# Reading an antibody interface with the ribonuclease P protein, swap by swap

A helical phenylalanine stood out among the many polar and basic residues at this site on the ribonuclease P protein component from Geobacillus sp. The binder facing it was an antibody Fv of 238 residues. Nothing here was measured: every structure and every outcome was computed.

Target sequence: MKKKYRIKKNKEFQEVFQRGTSMANRQFVIYMLDRPEQPYFRIGLSVSKKLGKAVVRNRIKRYIRQVFLEMKDDIMPQKDYVIIARLPVAEMTYFEVKKSLLHVLRKAGALKRDIK

Starting design: VH: QVQLVESGGGVVRPGRSLRLSCAASGFTFSNYSMNWVRQAPGKGLEWVAYIRAPGDLIYYRDSVKGRFTISRDDSKNTLYLQMNSLRTEDTAVYYCARADLNLDEDKNAFFYIAVWGLGTTVTVSS VL: DIVMTQSPLSLSVTPGEPASISCRSSQSLLDSFGYNLVDWYLQKPGHSPQLLIYLNSNRFSGVPDRFSGSGSGTEYTLKISRVEAEDVGVYYCMQSLQYPYTFGQGTKLEIK

A model of the two together, with the target as the first chain:
Amino acid sequence: MKKKYRIKKNKEFQEVFQRGTSMANRQFVIYMLDRPEQPYFRIGLSVSKKLGKAVVRNRIKRYIRQVFLEMKDDIMPQKDYVIIARLPVAEMTYFEVKKSLLHVLRKAGALKRDIK
Amino acid sequence: QVQLVESGGGVVRPGRSLRLSCAASGFTFSNYSMNWVRQAPGKGLEWVAYIRAPGDLIYYRDSVKGRFTISRDDSKNTLYLQMNSLRTEDTAVYYCARADLNLDEDKNAFFYIAVWGLGTTVTVSS
Amino acid sequence: DIVMTQSPLSLSVTPGEPASISCRSSQSLLDSFGYNLVDWYLQKPGHSPQLLIYLNSNRFSGVPDRFSGSGSGTEYTLKISRVEAEDVGVYYCMQSLQYPYTFGQGTKLEIK
């Protein structure tokens, strides 16, 4: 997943946190901000030092990015998503992360309708 | 200069209404969630109500639910508190307060209440 | 509602000496992200409240380093390492874990 799909600027993160809508489950909180002139989605990641050392945090970030890459065609475009990992994520496998992210994205109405 | 100025306080009888206003300047009001906090004479602080920046999420303390309405007009940079069915226990100084956001290097968002107005006094007495 | 209980309610301190204010919550203030959701405020006589400490241990911008916060779970402490005359006022802890946000009763700090 390349740089055009990533939120980089602090101002853009702030806008998503301040103006976006949110949805949560036990593992993640997702903020979503509509970007009607953006033909794709972007993601920003918030993974606190409370979850562990850098190796753990980088693994969590890789898992989240990989889920969004695999599901690129299934996730609603024209939005910025900020994904916040809760403490349980530190102990999760890739498949547990994917299951939980899909659950919260579905709950948020962020999956296209034809997903099985 | 970041500034919050409340107005609309006064002396009223129980059961009447007042509308408080909070005029914001020196910042982009539409980006900030807002609170009302009150303080009865000689008493401590009491949180009253919250409105998120786009206006899509509102919370009240239980004792004011159904009587008070928080609202915002981003085109006027103004926060409002409509207070209906006022009671003597609503007597207080009412503060407008801005919820601020700080991001750390890991993009963790921390919200806190750091910008306060000067307050406006509401007295409810017969 | 989460009850915040401060002690002492009044404190008289000789300038230059330390002060310590406790705040106990009726339930843990630790959130699902690992943060303790306690903020500390000072209200100087005749003034609006001002933020001192957010998230238990972070000094707000411009707050002197003689102020510090610590604690976890249900027990929290604000410390002033050397009290100065400008520190006079009423100190409040506040929880922001859940609505309604609630304050402690306040601790009045005076100079001897």

Binder residues carry H: for the heavy chain or L: for the light chain, and target residues have no prefix. Numbering runs sequentially along each chain, without an antibody scheme. Each mutant was made from, and compared with, the best design so far, called the incumbent.

## 1. H:Arg52Leu

With H:Arg52Leu in place, predicted binding was far weaker than for the starting design. The CDR-H2 arginine had hydrogen-bonded to the backbone of Gln18 and Gly20, where a target helix ends. The mutant could not be placed reliably, so its contacts were unknown. Leucine is shorter and has no side-chain donor, which probably left those backbone carbonyls without a partner.

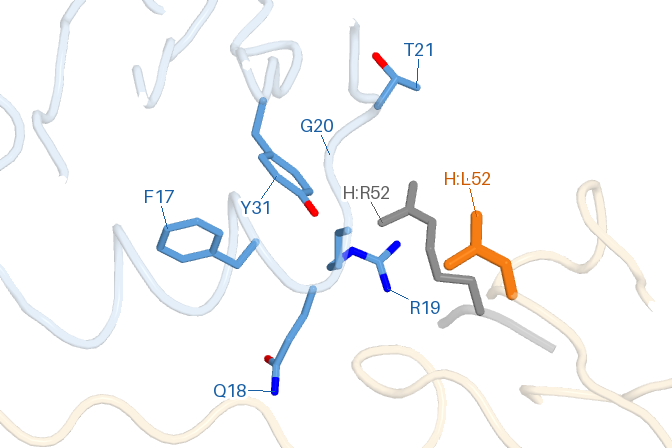
H:Arg52Leu laid onto the earlier pose, with the old side chain in gray, the new one in orange and target residues, including Gln18 and Gly20, in blue. These views use one predicted model apiece and draw its polar contacts as dashes; the discussion ignores those that don't recur across predictions.

## 2. L:Tyr35Asp

L:Tyr35Asp behaved in the model as a badly compromised binder. In CDR-L1, the tyrosine had hydrogen-bonded to Ser48 and rested against Lys50, and no dependable complex emerged without it. An acid beside a lysine looks attractive on paper, but aspartate presumably lacked the reach and packing surface of the ring.

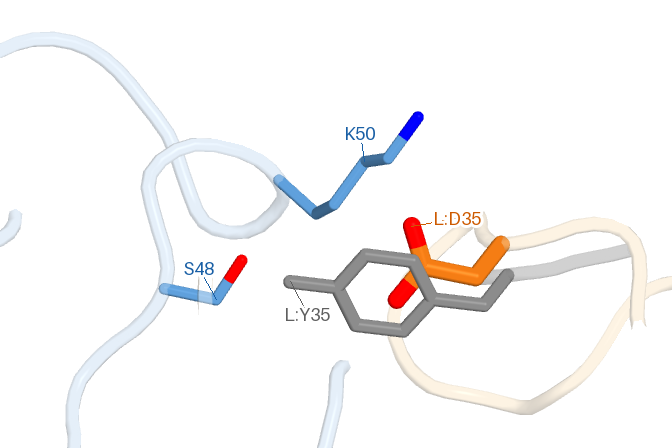
L:Tyr35Asp overlaid on the earlier pose, beside Ser48 and Lys50.

## 3. H:Lys107Asn

Against the incumbent, H:Lys107Asn was predicted to be far worse. This CDR-H3 lysine had hydrogen-bonded to Asn10, lain against Phe13 and Ser46, and bonded to Ser46 through its own backbone. The mutant's placement was uncertain. Asparagine keeps a polar tip, so the likelier problem was losing the long carbon chain that both packed and delivered that tip. The starting design remained the incumbent.

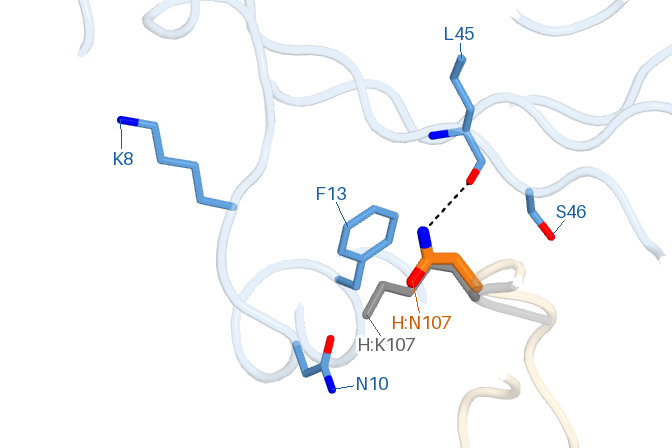
H:Lys107Asn with Asn10, Phe13 and Ser46.

## 4. H:Phe111Tyr

The computed consequence of H:Phe111Tyr for complex formation was a gain. This CDR-H3 ring only grazed Phe17, with or without the added hydroxyl, so its contacts did not explain the improvement. The mutant became the incumbent.

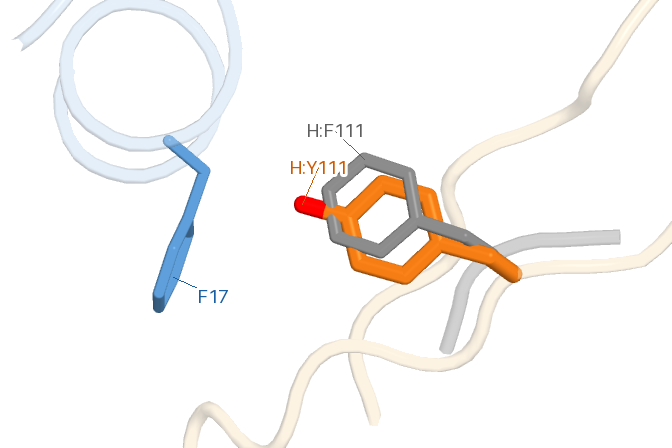
H:Phe111Tyr near Phe17.

## 5. H:Ser30Tyr/H:Arg52Ile/H:Tyr111Phe

For H:Ser30Tyr/H:Arg52Ile/H:Tyr111Phe, the predicted verdict was a large loss. In the incumbent, the backbone of H:Ser30 in CDR-H1 had bonded to Arg19, and H:Arg52 had reached the backbone of Phe17 as well as Gln18 and Gly20. The mutant gave no trustworthy pose. Removing the donor at H:52 echoed the leucine swap, but this mutant also enlarged H:30 and undid H:Tyr111, so the blame could not be assigned.

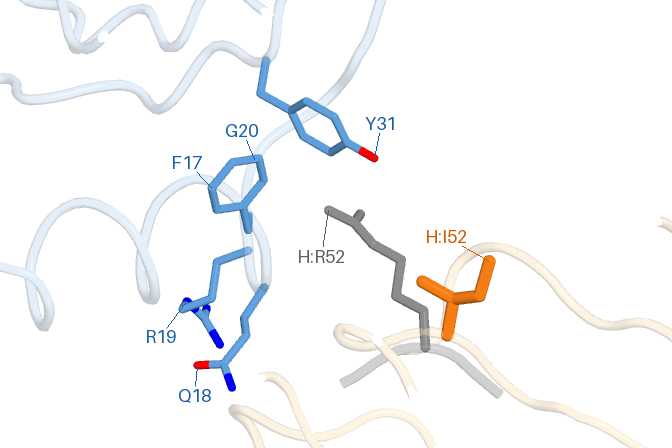
H:Arg52Ile with Phe17, Gln18, Arg19 and Gly20.

## 6. H:Ala53Thr/L:Ser32Glu/L:Tyr35Thr

Take H:Ala53Thr/L:Ser32Glu/L:Tyr35Thr: it hurt predicted binding severely. H:Ala53 had only brushed Gln18. L:Ser32 had been much more involved, packing against and hydrogen-bonding to Arg86 while pairing backbone to backbone with Leu87, and L:Tyr35 had engaged Ser48 and Lys50. Disruption of CDR-L1 was a plausible cause, though with combined swaps and no reliable structure it remained a guess.

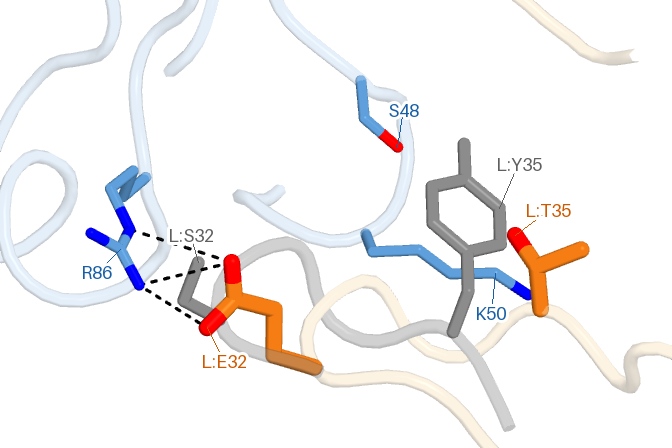
L:Ser32Glu/L:Tyr35Thr with Ser48, Lys50 and Arg86.

## 7. H:Arg52Trp/H:Pro54Gln/L:Tyr35Asp

With H:Arg52Trp/H:Pro54Gln/L:Tyr35Asp in place, binding was expected to be far weaker than for the incumbent. The swaps removed the arginine that bonded to the helix end, the proline that leaned on Arg19 and the tyrosine beside Ser48 and Lys50. No convincing arrangement replaced those contacts. L:Tyr35Asp had already been very costly alone, so this mutant said little about the other swaps.

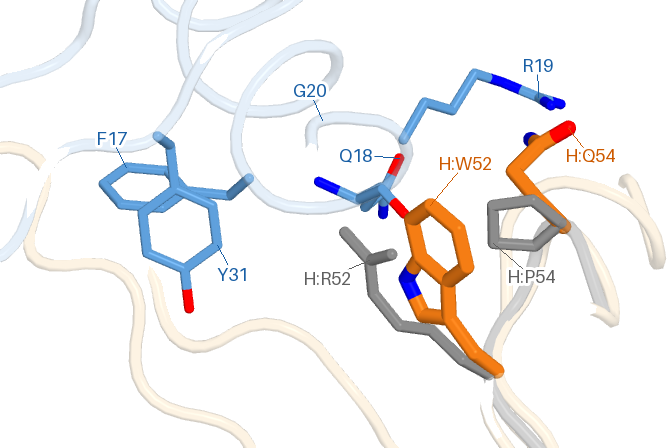
H:Arg52Trp/H:Pro54Gln laid onto the earlier pose, with Gln18, Arg19 and Gly20.

## 8. H:Arg52Lys/H:Leu101Ile/H:Asp106Asn

H:Arg52Lys/H:Leu101Ile/H:Asp106Asn behaved as an improved binder in the prediction. Lysine kept the hydrogen bonds to the Gln18 and Gly20 backbone, though not the one to Phe17, suggesting that another long, cationic donor could do the arginine's job. In CDR-H3, isoleucine retained leucine's packing against Gln14 and Gln18 and added Phe17.

H:Asn106 gave up the aspartate's salt bridge with Lys49 and only skimmed Leu45, Ser46, Val47, Lys49 and Arg57. Better coverage of the phenylalanine may have outweighed that loss, but no swap was tested alone. All three were carried forward.

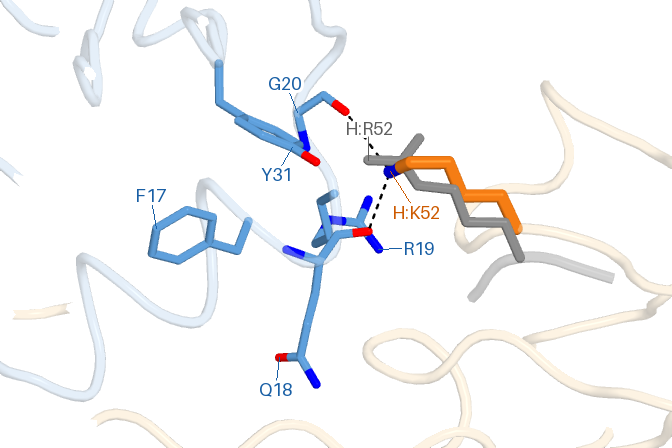
H:Arg52Lys with Phe17, Gln18 and Gly20.

## 9. L:Ser32Phe

Compared with the new incumbent, L:Ser32Phe was computed to be worse. The ring lay against Arg86, but serine's hydrogen bond to that residue and its backbone pairing with Leu87 disappeared. Nearby, L:Tyr35 lost its bond to Ser48 and its contact with Lys50. The extra bulk seemed to have shifted the way CDR-L1 sat on the target, and serine stayed.

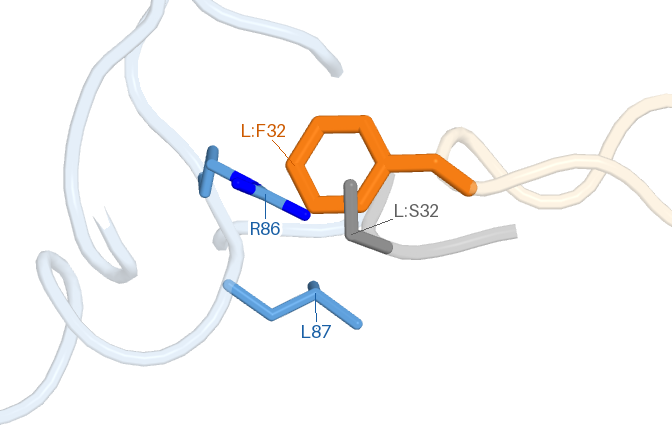
L:Ser32Phe beside Arg86 and Leu87.

## 10. H:Asn108Phe

The modelled effect of H:Asn108Phe on complex formation was a large gain. This CDR-H3 asparagine had hydrogen-bonded to Ser46 in the starting design, but in the incumbent it merely sat against Ser48. Phenylalanine kept that contact and extended to Ile84 on a target strand, while H:Lys107 lost its packing against Ser46. Trading an underused amide for a ring that covered hydrophobic surface probably accounted for the gain. This mutant became the incumbent.

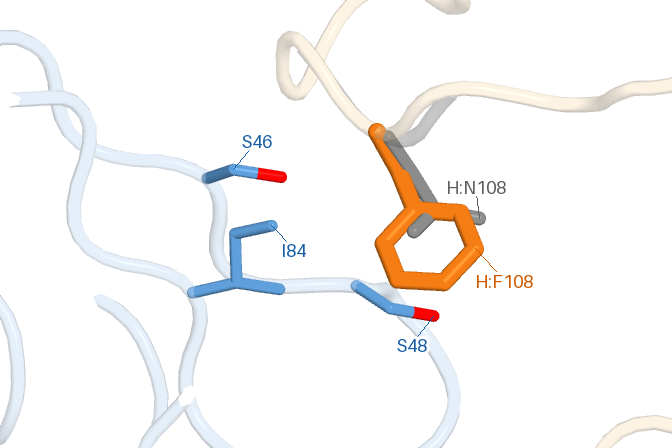
H:Asn108Phe with Ser46, Ser48 and Ile84.

## 11. L:Tyr35Met

The verdict on L:Tyr35Met was a predicted loss. Methionine still reached Lys50, but it neither packed against Ser48 nor hydrogen-bonded to it. A long nonpolar chain apparently did part of tyrosine's job, which would fit a milder penalty than aspartate had incurred.

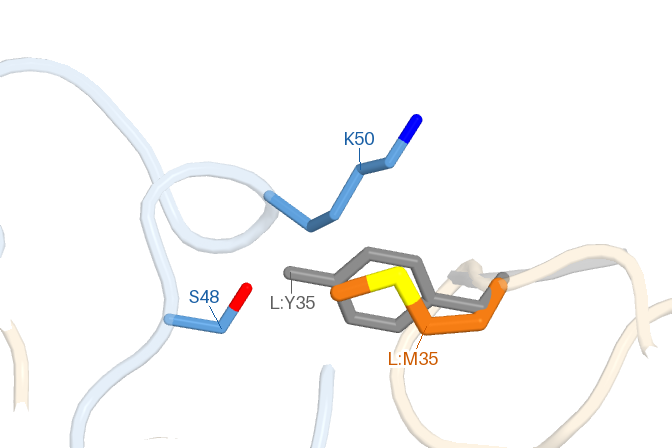
L:Tyr35Met beside Ser48 and Lys50.

## 12. L:Tyr35Pro

Consider L:Tyr35Pro, which greatly hurt modelled binding. The tyrosine's contacts with Ser48 and Lys50 gave way to a complex too uncertain to interpret. Proline offers neither the reach nor the hydroxyl, and its restricted backbone may also have distorted the loop.

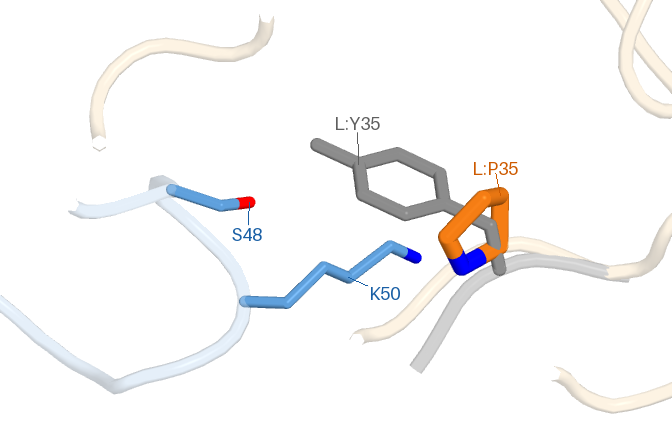
L:Tyr35Pro overlaid on the earlier pose, with Ser48 and Lys50.

## 13. H:Asp56Tyr/L:Ser32Asp/L:Tyr35His

With H:Asp56Tyr/L:Ser32Asp/L:Tyr35His in place, computed binding was far weaker than for the incumbent. Several contacts were nevertheless gained. H:Tyr56 bonded to the Gly20 backbone and packed against Thr21, which the aspartate had scarcely reached, and L:Asp32 formed a salt bridge with Arg86. Elsewhere, H:Glu105 packed against Lys49, and H:Asn106 paired backbones with Val47.

In exchange, L:32 lost its backbone bond to Leu87, L:His35 kept Lys50 but released Ser48, and H:Lys52 lost its bond to Gly20. The swaps could not be separated, but the established contacts appeared to be worth more than their replacements.

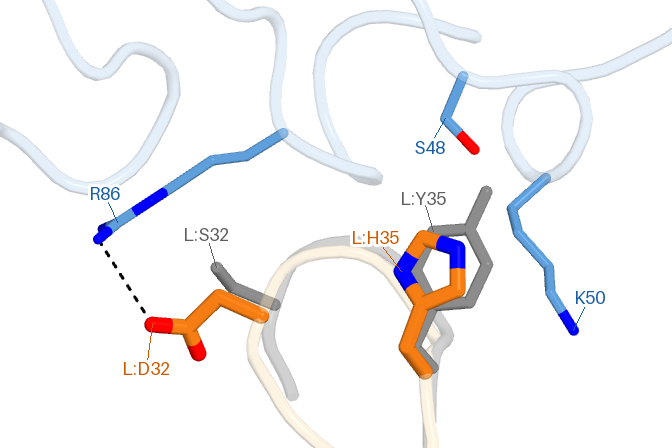
L:Ser32Asp/L:Tyr35His with Ser48, Lys50 and Arg86.

## 14. L:Ser32Trp

L:Ser32Trp was modelled as a compromised binder. Like phenylalanine, tryptophan rested against Arg86 while giving up the hydrogen bonds to Arg86 and Leu87. Every replacement here that yielded a usable structure had lost the Leu87 pairing, so a small side chain was probably what let the backbones approach each other.

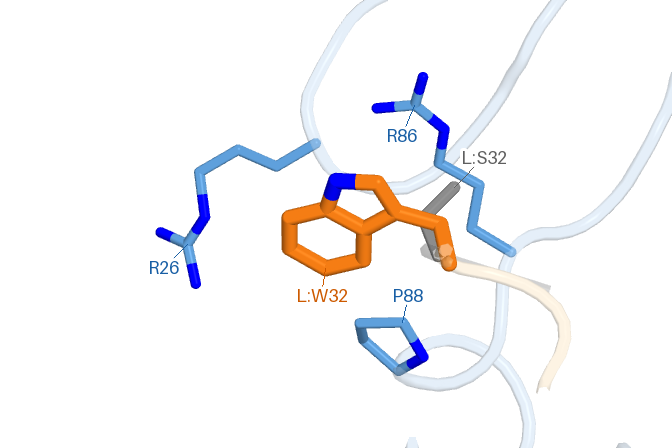
L:Ser32Trp with Arg26, Arg86 and Pro88.

## 15. H:Ile101Asn

Set against the incumbent, H:Ile101Asn came out far worse in the prediction. Isoleucine had covered Gln14, Phe17 and Gln18 along one helix face, whereas asparagine offered only a hydrogen bond to Gln14. An amide must shed water to enter an interface, so that bond likely repaid little of the lost packing.

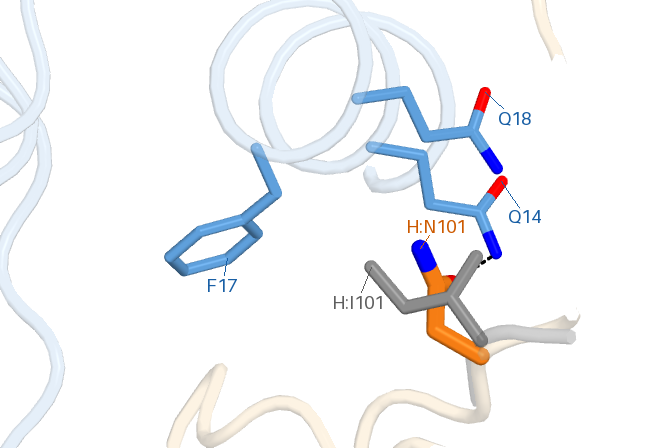
H:Ile101Asn with Gln14, Phe17 and Gln18.

## 16. H:Asn31Gly

For complex formation, H:Asn31Gly meant a predicted loss. In the incumbent, this CDR-H1 asparagine made only glancing contact with Gln18 and Arg19, and glycine still brushed Gln18. The clearer change was next door, where H:Ser30 lost its backbone hydrogen bond to Arg19. Glycine's flexibility may have loosened the loop that presented it.

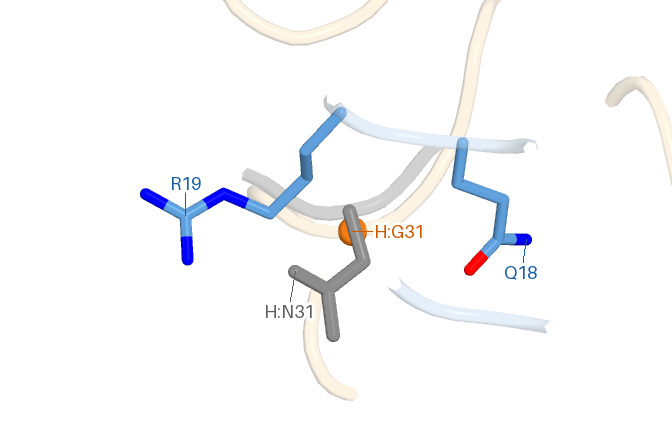
H:Asn31Gly beside Gln18 and Arg19.

## 17. H:Leu103His

On H:Leu103His, the computed verdict was a heavy loss. This CDR-H3 leucine had nestled among Asn10, Phe13, Gln14 and Phe17, and the mutant found no well-defined position on the target. A flat, polar imidazole was presumably a poor match for a patch lined with phenylalanines. The incumbent stood.

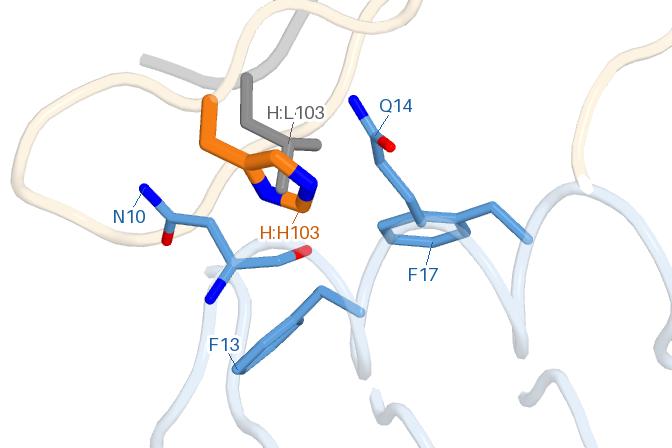
H:Leu103His with Asn10, Phe13, Gln14 and Phe17.

## The resulting design

The best design overall was mutant 10, carrying H:Arg52Lys/H:Leu101Ile/H:Asp106Asn/H:Asn108Phe/H:Phe111Tyr with the light chain unchanged. It was predicted to bind far better than the start, and its interface was modelled with confidence.

Final sequence: VH: QVQLVESGGGVVRPGRSLRLSCAASGFTFSNYSMNWVRQAPGKGLEWVAYIKAPGDLIYYRDSVKGRFTISRDDSKNTLYLQMNSLRTEDTAVYYCARADINLDENKFAFYYIAVWGLGTTVTVSS VL: DIVMTQSPLSLSVTPGEPASISCRSSQSLLDSFGYNLVDWYLQKPGHSPQLLIYLNSNRFSGVPDRFSGSGSGTEYTLKISRVEAEDVGVYYCMQSLQYPYTFGQGTKLEIK

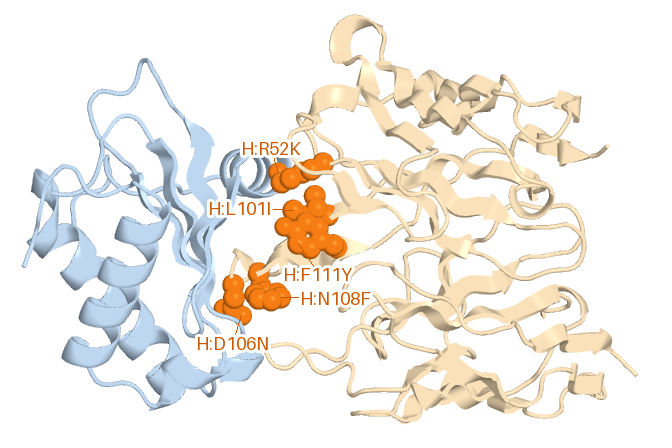
The whole final complex, with the target in pale blue, the binder in pale orange and side chains that differ from the start as orange spheres.

## What this target wanted from a binder

The predictions favored nonpolar packing from CDR-H3: aliphatic side chains at H:101 and H:103 against the helix bearing Phe13 and Phe17, and an aromatic ring at H:108 reaching Ile84. They also preferred tyrosine to phenylalanine at H:111, for no evident structural reason. H:Ala109 on Phe17, the H:Glu105 salt bridge to Lys49, and L:Phe33 against Val29, Ile84, Ala85 and Arg86 belonged to the interface too, but were never varied.

Around that packing, the predictions favored polar groups with suitable reach. That meant lysine or arginine at H:52 for the Gln18 and Gly20 backbone, lysine at H:107 for Asn10 and Phe13, a small serine at L:32 for Arg86 and Leu87, and tyrosine at L:35 for Ser48 and Lys50.

They disfavored polar swaps at H:101 and H:103, hydrophobic ones at H:52, a shorter chain at H:107, bulk at L:32, glycine at H:31 and every replacement tried at L:35. Although the site was rich in lysine and arginine, no mutant that added an acid improved predicted binding, so fit and preserved hydrogen bonds looked like better guides than charge alone.